Designing a minibinder against a DUF3077 protein

A lone cysteine sits among the leucines and alanines of a largely helical site on the target, a DUF3077 domain-containing protein from Enterobacterales. A 90-residue minibinder lays its second and third helices across this site. Every structure and every effect on binding described here is computed rather than measured.

Target sequence: MTHPNFDTACPENSITVFRSLIAELDLSHFTDAQLNDLGAVAAESAEGLCHGLLCLSEGLDNSELLPPEGVAQVSGYLKASAHLLPALFELSEKAGIALARDKRQA

Starting binder sequence: SELEKKLKKLYKKVEKSYKKAKRRLKKAGGYKARKYRLYALAAYAFMKLIKALAKQLKRVEESGINVEQLVKDLDNLVNIIAAMDNEVKD

Structure prediction before any mutation:
Amino acid sequence: MTHPNFDTACPENSITVFRSLIAELDLSHFTDAQLNDLGAVAAESAEGLCHGLLCLSEGLDNSELLPPEGVAQVSGYLKASAHLLPALFELSEKAGIALARDKRQA
Amino acid sequence: SELEKKLKKLYKKVEKSYKKAKRRLKKAGGYKARKYRLYALAAYAFMKLIKALAKQLKRVEESGINVEQLVKDLDNLVNIIAAMDNEVKD
Repeated sequence: MTHPNFDTACPENSITVFRSLIAELDLSHFTDAQLNDLGAVAAESAEGLCHGLLCLSEGLDNSELLPPEGVAQVSGYLKASAHLLPALFELSEKAGIALARDKRQA
Repeated sequence: SELEKKLKKLYKKVEKSYKKAKRRLKKAGGYKARKYRLYALAAYAFMKLIKALAKQLKRVEESGINVEQLVKDLDNLVNIIAAMDNEVKD
């Protein structure tokens, strides 16, 4: 693992910015209830974005549902999803690991 | 076209990730089952989106979006999904 450094983030791979910030979060101060909520919300948010992508894919398949300006908005949603999904996956995983570790020790 | 070729290549890459996630889901329990279900869902959603974009290629190009950046963002996300199994220990 390279030493984290906020000021030297590579701009060529901006899709990892949110994921990198989540990777540096310290979850050790959260209760089991908070960890469970965090993991669940992150997973549910990722799932919701994916279902949104599926709905938009069906709209694109039916070309009469999206005008050209709508295609640009779908592209913006895709870009947002591309930045957020890796962070949500990371957060859900991190919270789940922390919760599993706590329960093993209890 | 060049965009069509890039989209077909991405589709095949995501399809491999989808099949891998589904195989792992069959063996998984607990929080790992939720993880692989999310990976499979994301891969499936991207497969459907890539295929839809390929059908609407002219409209995508006419929309004025940065197609090269769109393809780069999709490729990066597919690589991140594929790599997540390698980062998980225990």

Each trial makes one change to the parent, meaning the best design so far, and is judged against it.

The first trial is A45F, in the binder's second helix, where the alanine rests against the target's cysteine, C50, along with L53 and L54. In this binder, the change is predicted to reduce binding sharply. The variant cannot be placed on the target with confidence, so its contacts are unknown. Most likely an aromatic ring does not fit where a methyl group did.

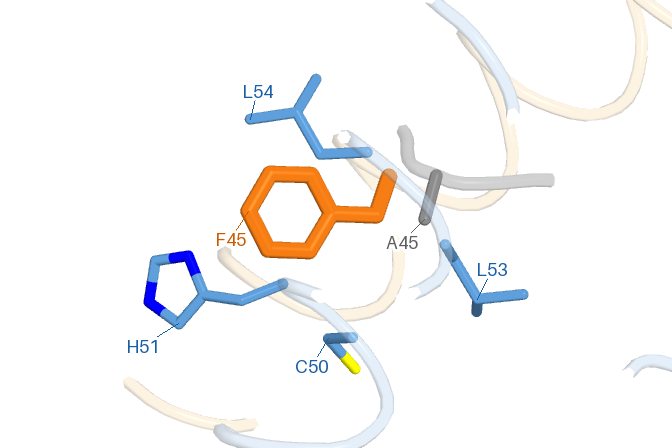
A45F beside target C50, H51, L53 and L54, with the old side chain in gray, the new one in orange and target residues in blue. Dashes in these pictures mark polar contacts in a single prediction; the text goes by what most predictions agree on, which may be fewer bonds.

One turn earlier, L41M replaces a leucine that touches target E47, C50 and H51. Introduced into this binder, it is a neutral change for predicted binding and is not kept. Methionine holds on to E47 and C50 but loses H51, while binder Y31 and R34 gain contacts elsewhere. Two nonpolar side chains of similar size seem to serve equally well.

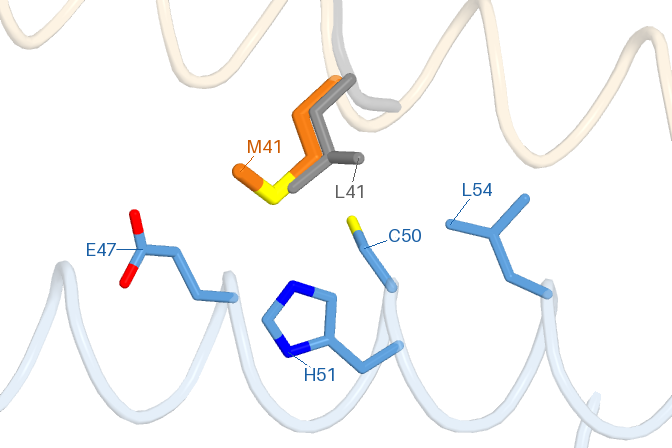
L41M with target E47, C50, H51 and L54.

A52L enlarges a second-helix alanine lying against target S57 and L60. Predicted affinity decreases relative to the parent. Leucine touches the same residues, but the hydrogen bond from the backbone of binder L49 to target S57 disappears. The extra bulk may nudge the helices apart.

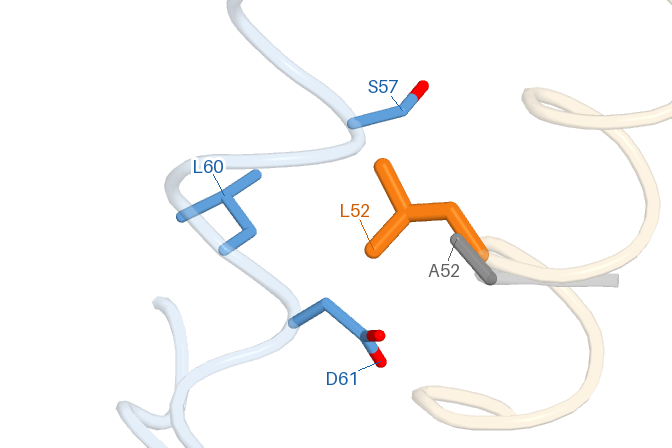
A52L with target S57, L60 and D61.

In the third helix, L77F replaces a leucine that meets target A82 and P86. In terms of computed binding, this is neither a gain nor a loss, and the parent stays. The ring keeps A82 and trades P86 for L85, apparently exchanging one nonpolar contact for another of similar worth.

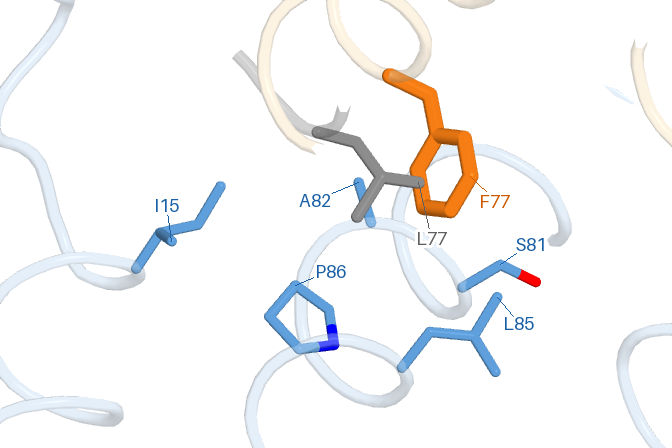
L77F with target I15, S81, A82, L85 and P86.

L38P puts proline in the second helix, where leucine leans on target A43 and E47. Of the two designs, the better predicted binder is the parent. Proline keeps those neighbors and adds target F89, although binder A42 loses its own contact with that ring. Proline lacks the amide hydrogen needed for a helical hydrogen bond, so the cost probably lies in the backbone.

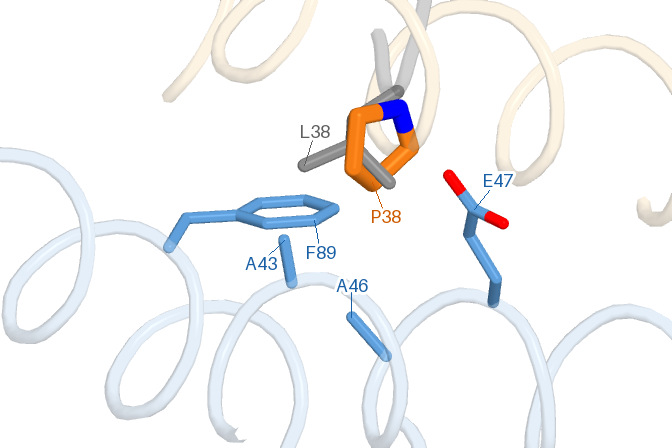
L38P with target A43, A46, E47 and F89.

A45L returns to the alanine facing target C50, L53 and L54. In this binder, leucine greatly reduces predicted binding, and no reliable arrangement of the complex emerges. A hydrophobic side chain suits these neighbors chemically, which suggests that the trouble is space.

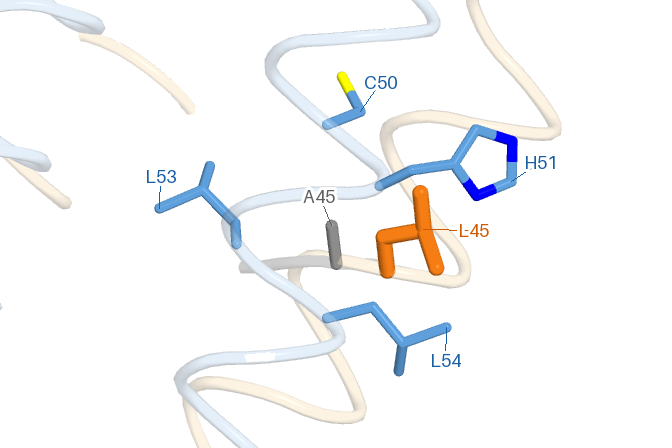
A45L with target C50, H51, L53 and L54.

One turn along, L49R replaces a leucine whose side chain touches target L78 and whose backbone hydrogen-bonds to target S57. The change is a predicted setback for binding. Arginine reaches target L53 and L78, but the hydrogen bond goes, and binder S63 parts from target V71. A likely cost is that a charged group must shed water among leucines that offer it no partner.

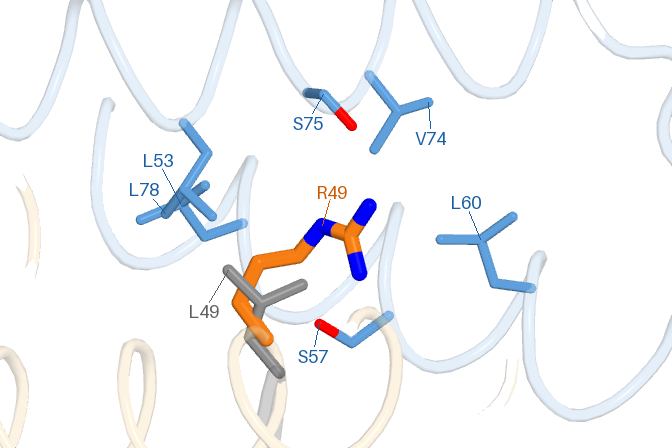
L49R with target L53, S57, L60, V74, S75 and L78.

L49K tries lysine in place of the same leucine, next to target S57 and L78. With the parent as reference, modelled affinity falls steeply. Yet the backbone hydrogen bond survives, and lysine touches target V74 as well as L78. Charge in a nonpolar patch would account for both results at this position, though the contacts do not explain why lysine fares worse.

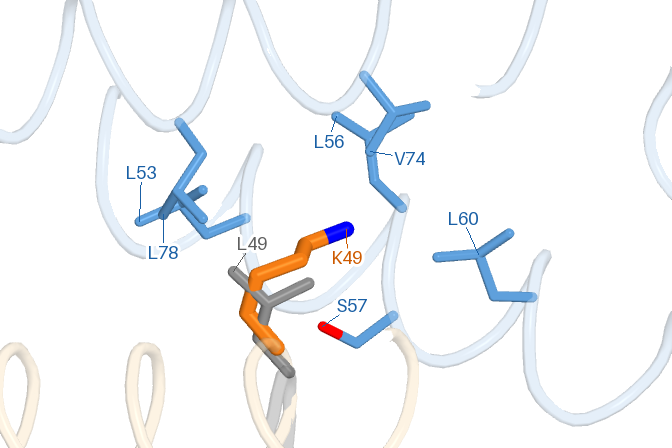
L49K with target L53, L56, S57, L60, V74 and L78.

D90E lengthens the binder's C-terminal residue, which has no lasting contact with the target. For predicted binding, it is neither a step forward nor a step back, and it is set aside. Glutamate only grazes target I97, and an acid at a loose chain end presumably has little to offer an isoleucine.

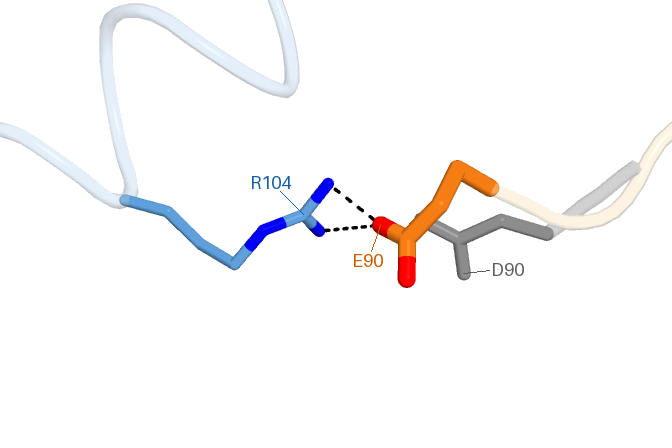
D90E with target R104.

Late in the second helix, R59V removes an arginine that lies along target loop residues S63 and L66 and hydrogen-bonds to their backbone. Neither parent nor variant is predicted to be the better binder, so arginine stays. Valine merely brushes target L66 and V71, while binder Y31 gains target I97 and A100. The lost hydrogen bonds may be worth little because water can replace them.

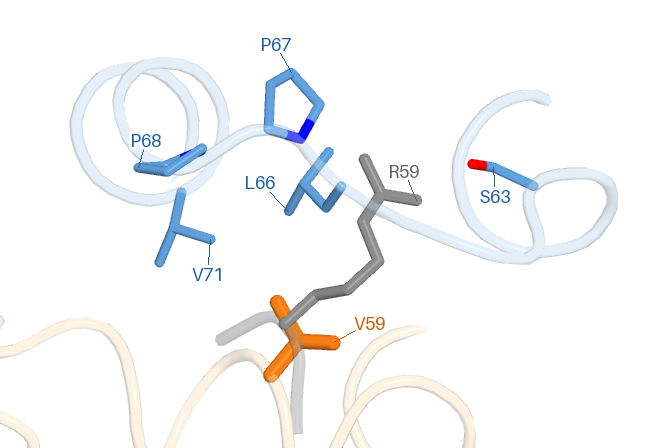
R59V with target S63, L66, P67, P68 and V71.

L74W puts tryptophan in the third helix, where leucine touches target L78. In this binder, it does not appreciably alter predicted binding and is not adopted. The larger ring still meets only L78, and binder L49 loses its hydrogen bond to target S57. There seems to be room for bulk here, but nothing new for it to grip.

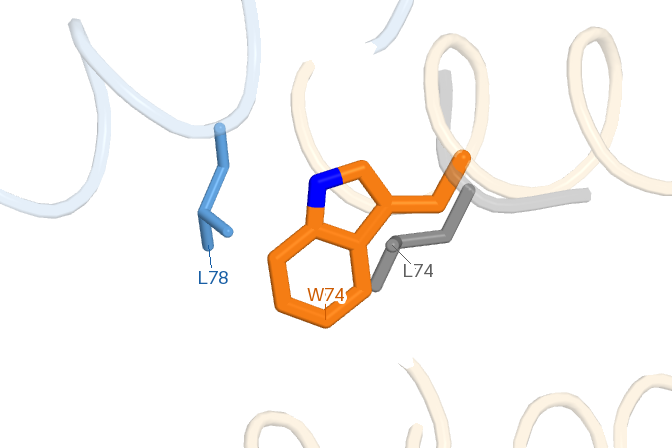
L74W with target L78.

A52M revisits the alanine against target S57 and L60. Introduced into this binder, methionine is a setback for computed binding. It touches target L60 and D61 but gives up S57. As with leucine, a longer side chain may disturb this parent's close fit around the serine.

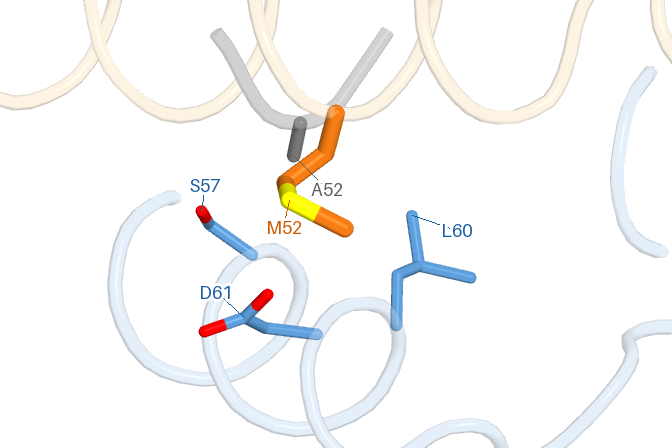
A52M with target S57, L60 and D61.

Near the start of the second helix, Y31W replaces a tyrosine that only skims target E93 and I97. Predicted affinity stays at about the parent's level, and tyrosine is retained. Tryptophan settles more fully on both residues, while binder L70 loses target L78 far away. The gain and loss may offset each other.

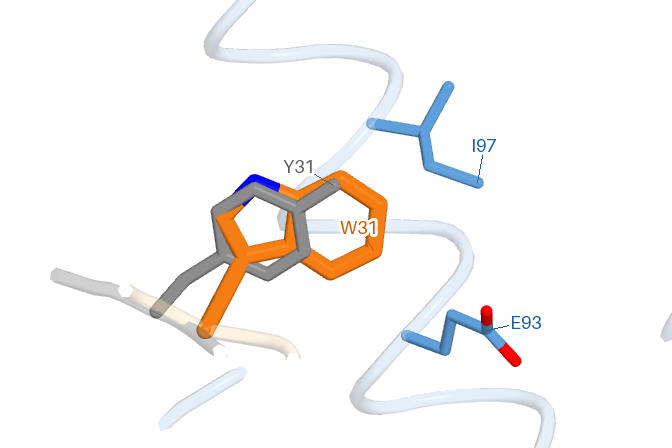
Y31W with target E93 and I97.

A45R places arginine where alanine meets target C50, L53 and L54. In terms of predicted binding, it is a step backward from the parent. Arginine keeps those contacts, but its neighbors lose theirs: binder L41 with target H51, binder Y44 with target L54, and binder F46 with target L85. Crowding is again the likely cause. Arginine may bend aside more easily than phenylalanine or leucine, softening the penalty.

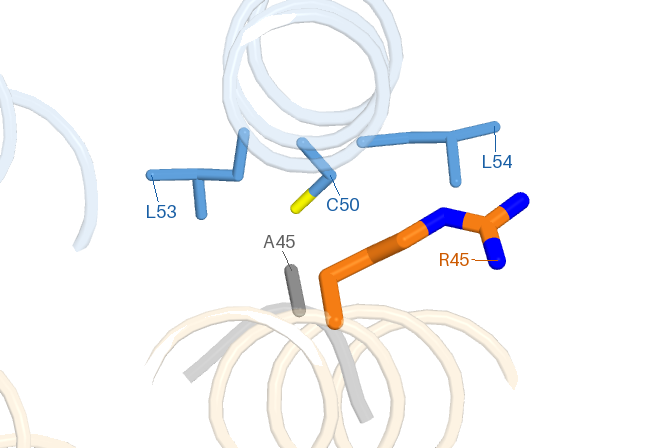
A45R with target C50, L53 and L54.

Early in the third helix, L70M replaces a leucine resting on target L78. Of the two designs, the better predicted binder is the variant, by a wide margin, and it becomes the parent. Methionine lies against target V74 and S75 instead. Across the interface, binder R34 gains hydrogen bonds to target S92, and binder Y31 meets target I97. Similar distant contacts appear in neutral trials, so the likelier explanation is local: a flexible, unbranched side chain may seat the helix better.

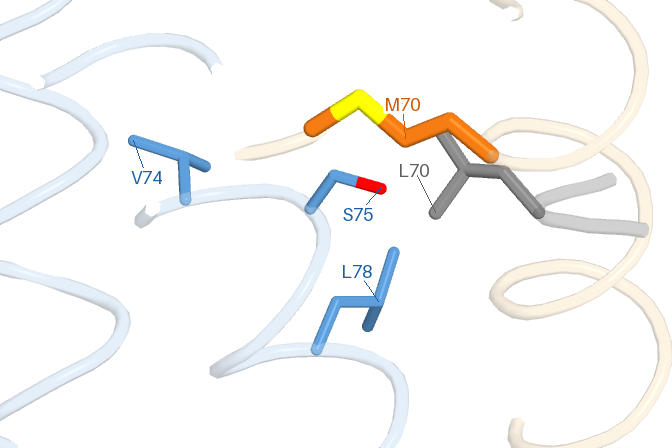
L70M with target V74, S75 and L78.

A52L is now tried on the parent carrying M70, whose alanine still touches target S57 and L60. In this binder, the change is expected to reduce binding severely. Leucine keeps both neighbors, and binder Q56 and R59 gain contacts with the target's loop. At the other end of the helix, however, binder R34 loses target G39 and its hydrogen bond to the backbone of target S92. The added bulk may tilt the whole helix.

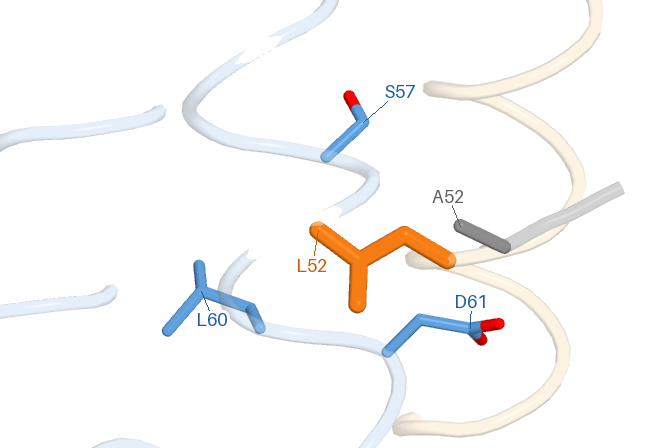
A52L on the M70 parent, with target S57, L60 and D61.

Toward the end of the second helix, V60Y replaces a valine that touches target V71. Introduced into this binder, it is an improvement for predicted binding and is carried forward with M70. Tyrosine lies against target L60 and L65 and hydrogen-bonds to the backbone of target L66. The fit shifts elsewhere too: binder L49 now rests on target L56 and S57 without its hydrogen bond, and binder A42 and F46 lose target F89 and L85, respectively. Tyrosine probably suits this corner by offering a ring to the leucines and a hydroxyl to the loop's backbone.

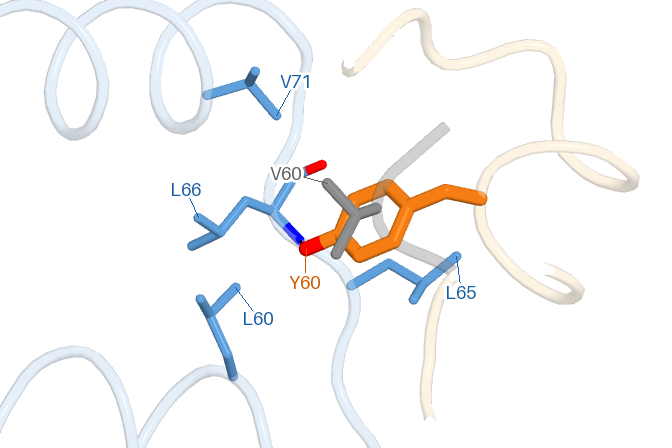
V60Y with target L60, L65, L66 and V71, the old binder overlaid on the new pose.

On this parent, A52I replaces an alanine that now touches target S57, L60 and D61. Predicted affinity is maintained, and the change is not kept. Isoleucine has the same partners, though binder L49 loses target L56. Bulk is therefore not always costly here. Either isoleucine's shape or the shifted fit with Y60 could explain the tolerance, and the trials do not separate the two.

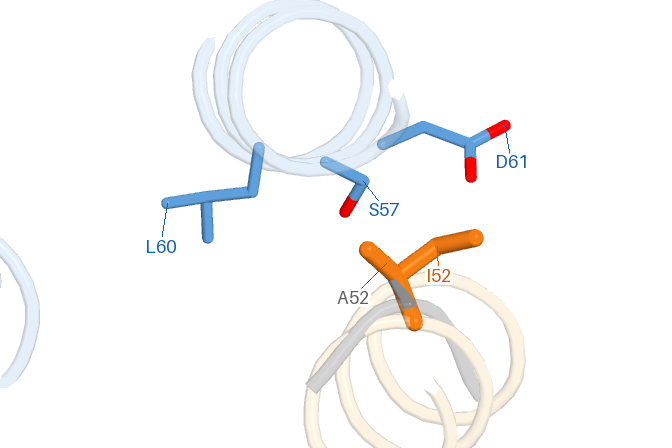
A52I with target S57, L60 and D61.

The best design overall carries L70M and V60Y. It is predicted to bind far better than the starting binder, and its interface is modelled with confidence.

Final binder sequence: SELEKKLKKLYKKVEKSYKKAKRRLKKAGGYKARKYRLYALAAYAFMKLIKALAKQLKRYEESGINVEQMVKDLDNLVNIIAAMDNEVKD

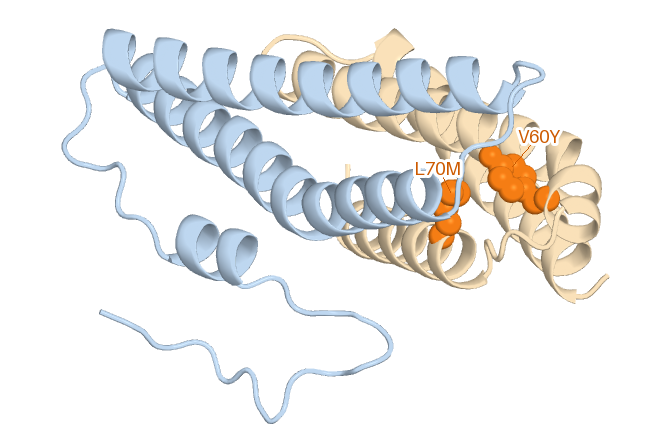
The whole final complex, with the target in pale blue, the binder in pale orange and the side chains changed by L70M and V60Y as orange spheres.

Against this target, the predictions favor a close-fitting nonpolar center. Binder position 45 should stay small against target L53 and L54, and position 49 suits an uncharged, hydrophobic residue such as leucine. Alanine is the safest choice at binder position 52, although isoleucine is tolerated in the final design. The gains lie near the target's loop and the helix after it, where binder M70 ends up against target V71 and V74, and binder Y60 combines packing with a hydrogen bond to the target's backbone.

Around that center, the final model pairs binder K35, K55 and E87 with target E93, D61 and R19, respectively, though no trial tests these salt bridges. Binder positions 31, 41, 59, 74, 77 and 90 each accept the one substitution tried, without clear benefit. The predictions argue against bulk at binder position 45, positive charge at 49, leucine or methionine at 52, and proline in the helix at 38.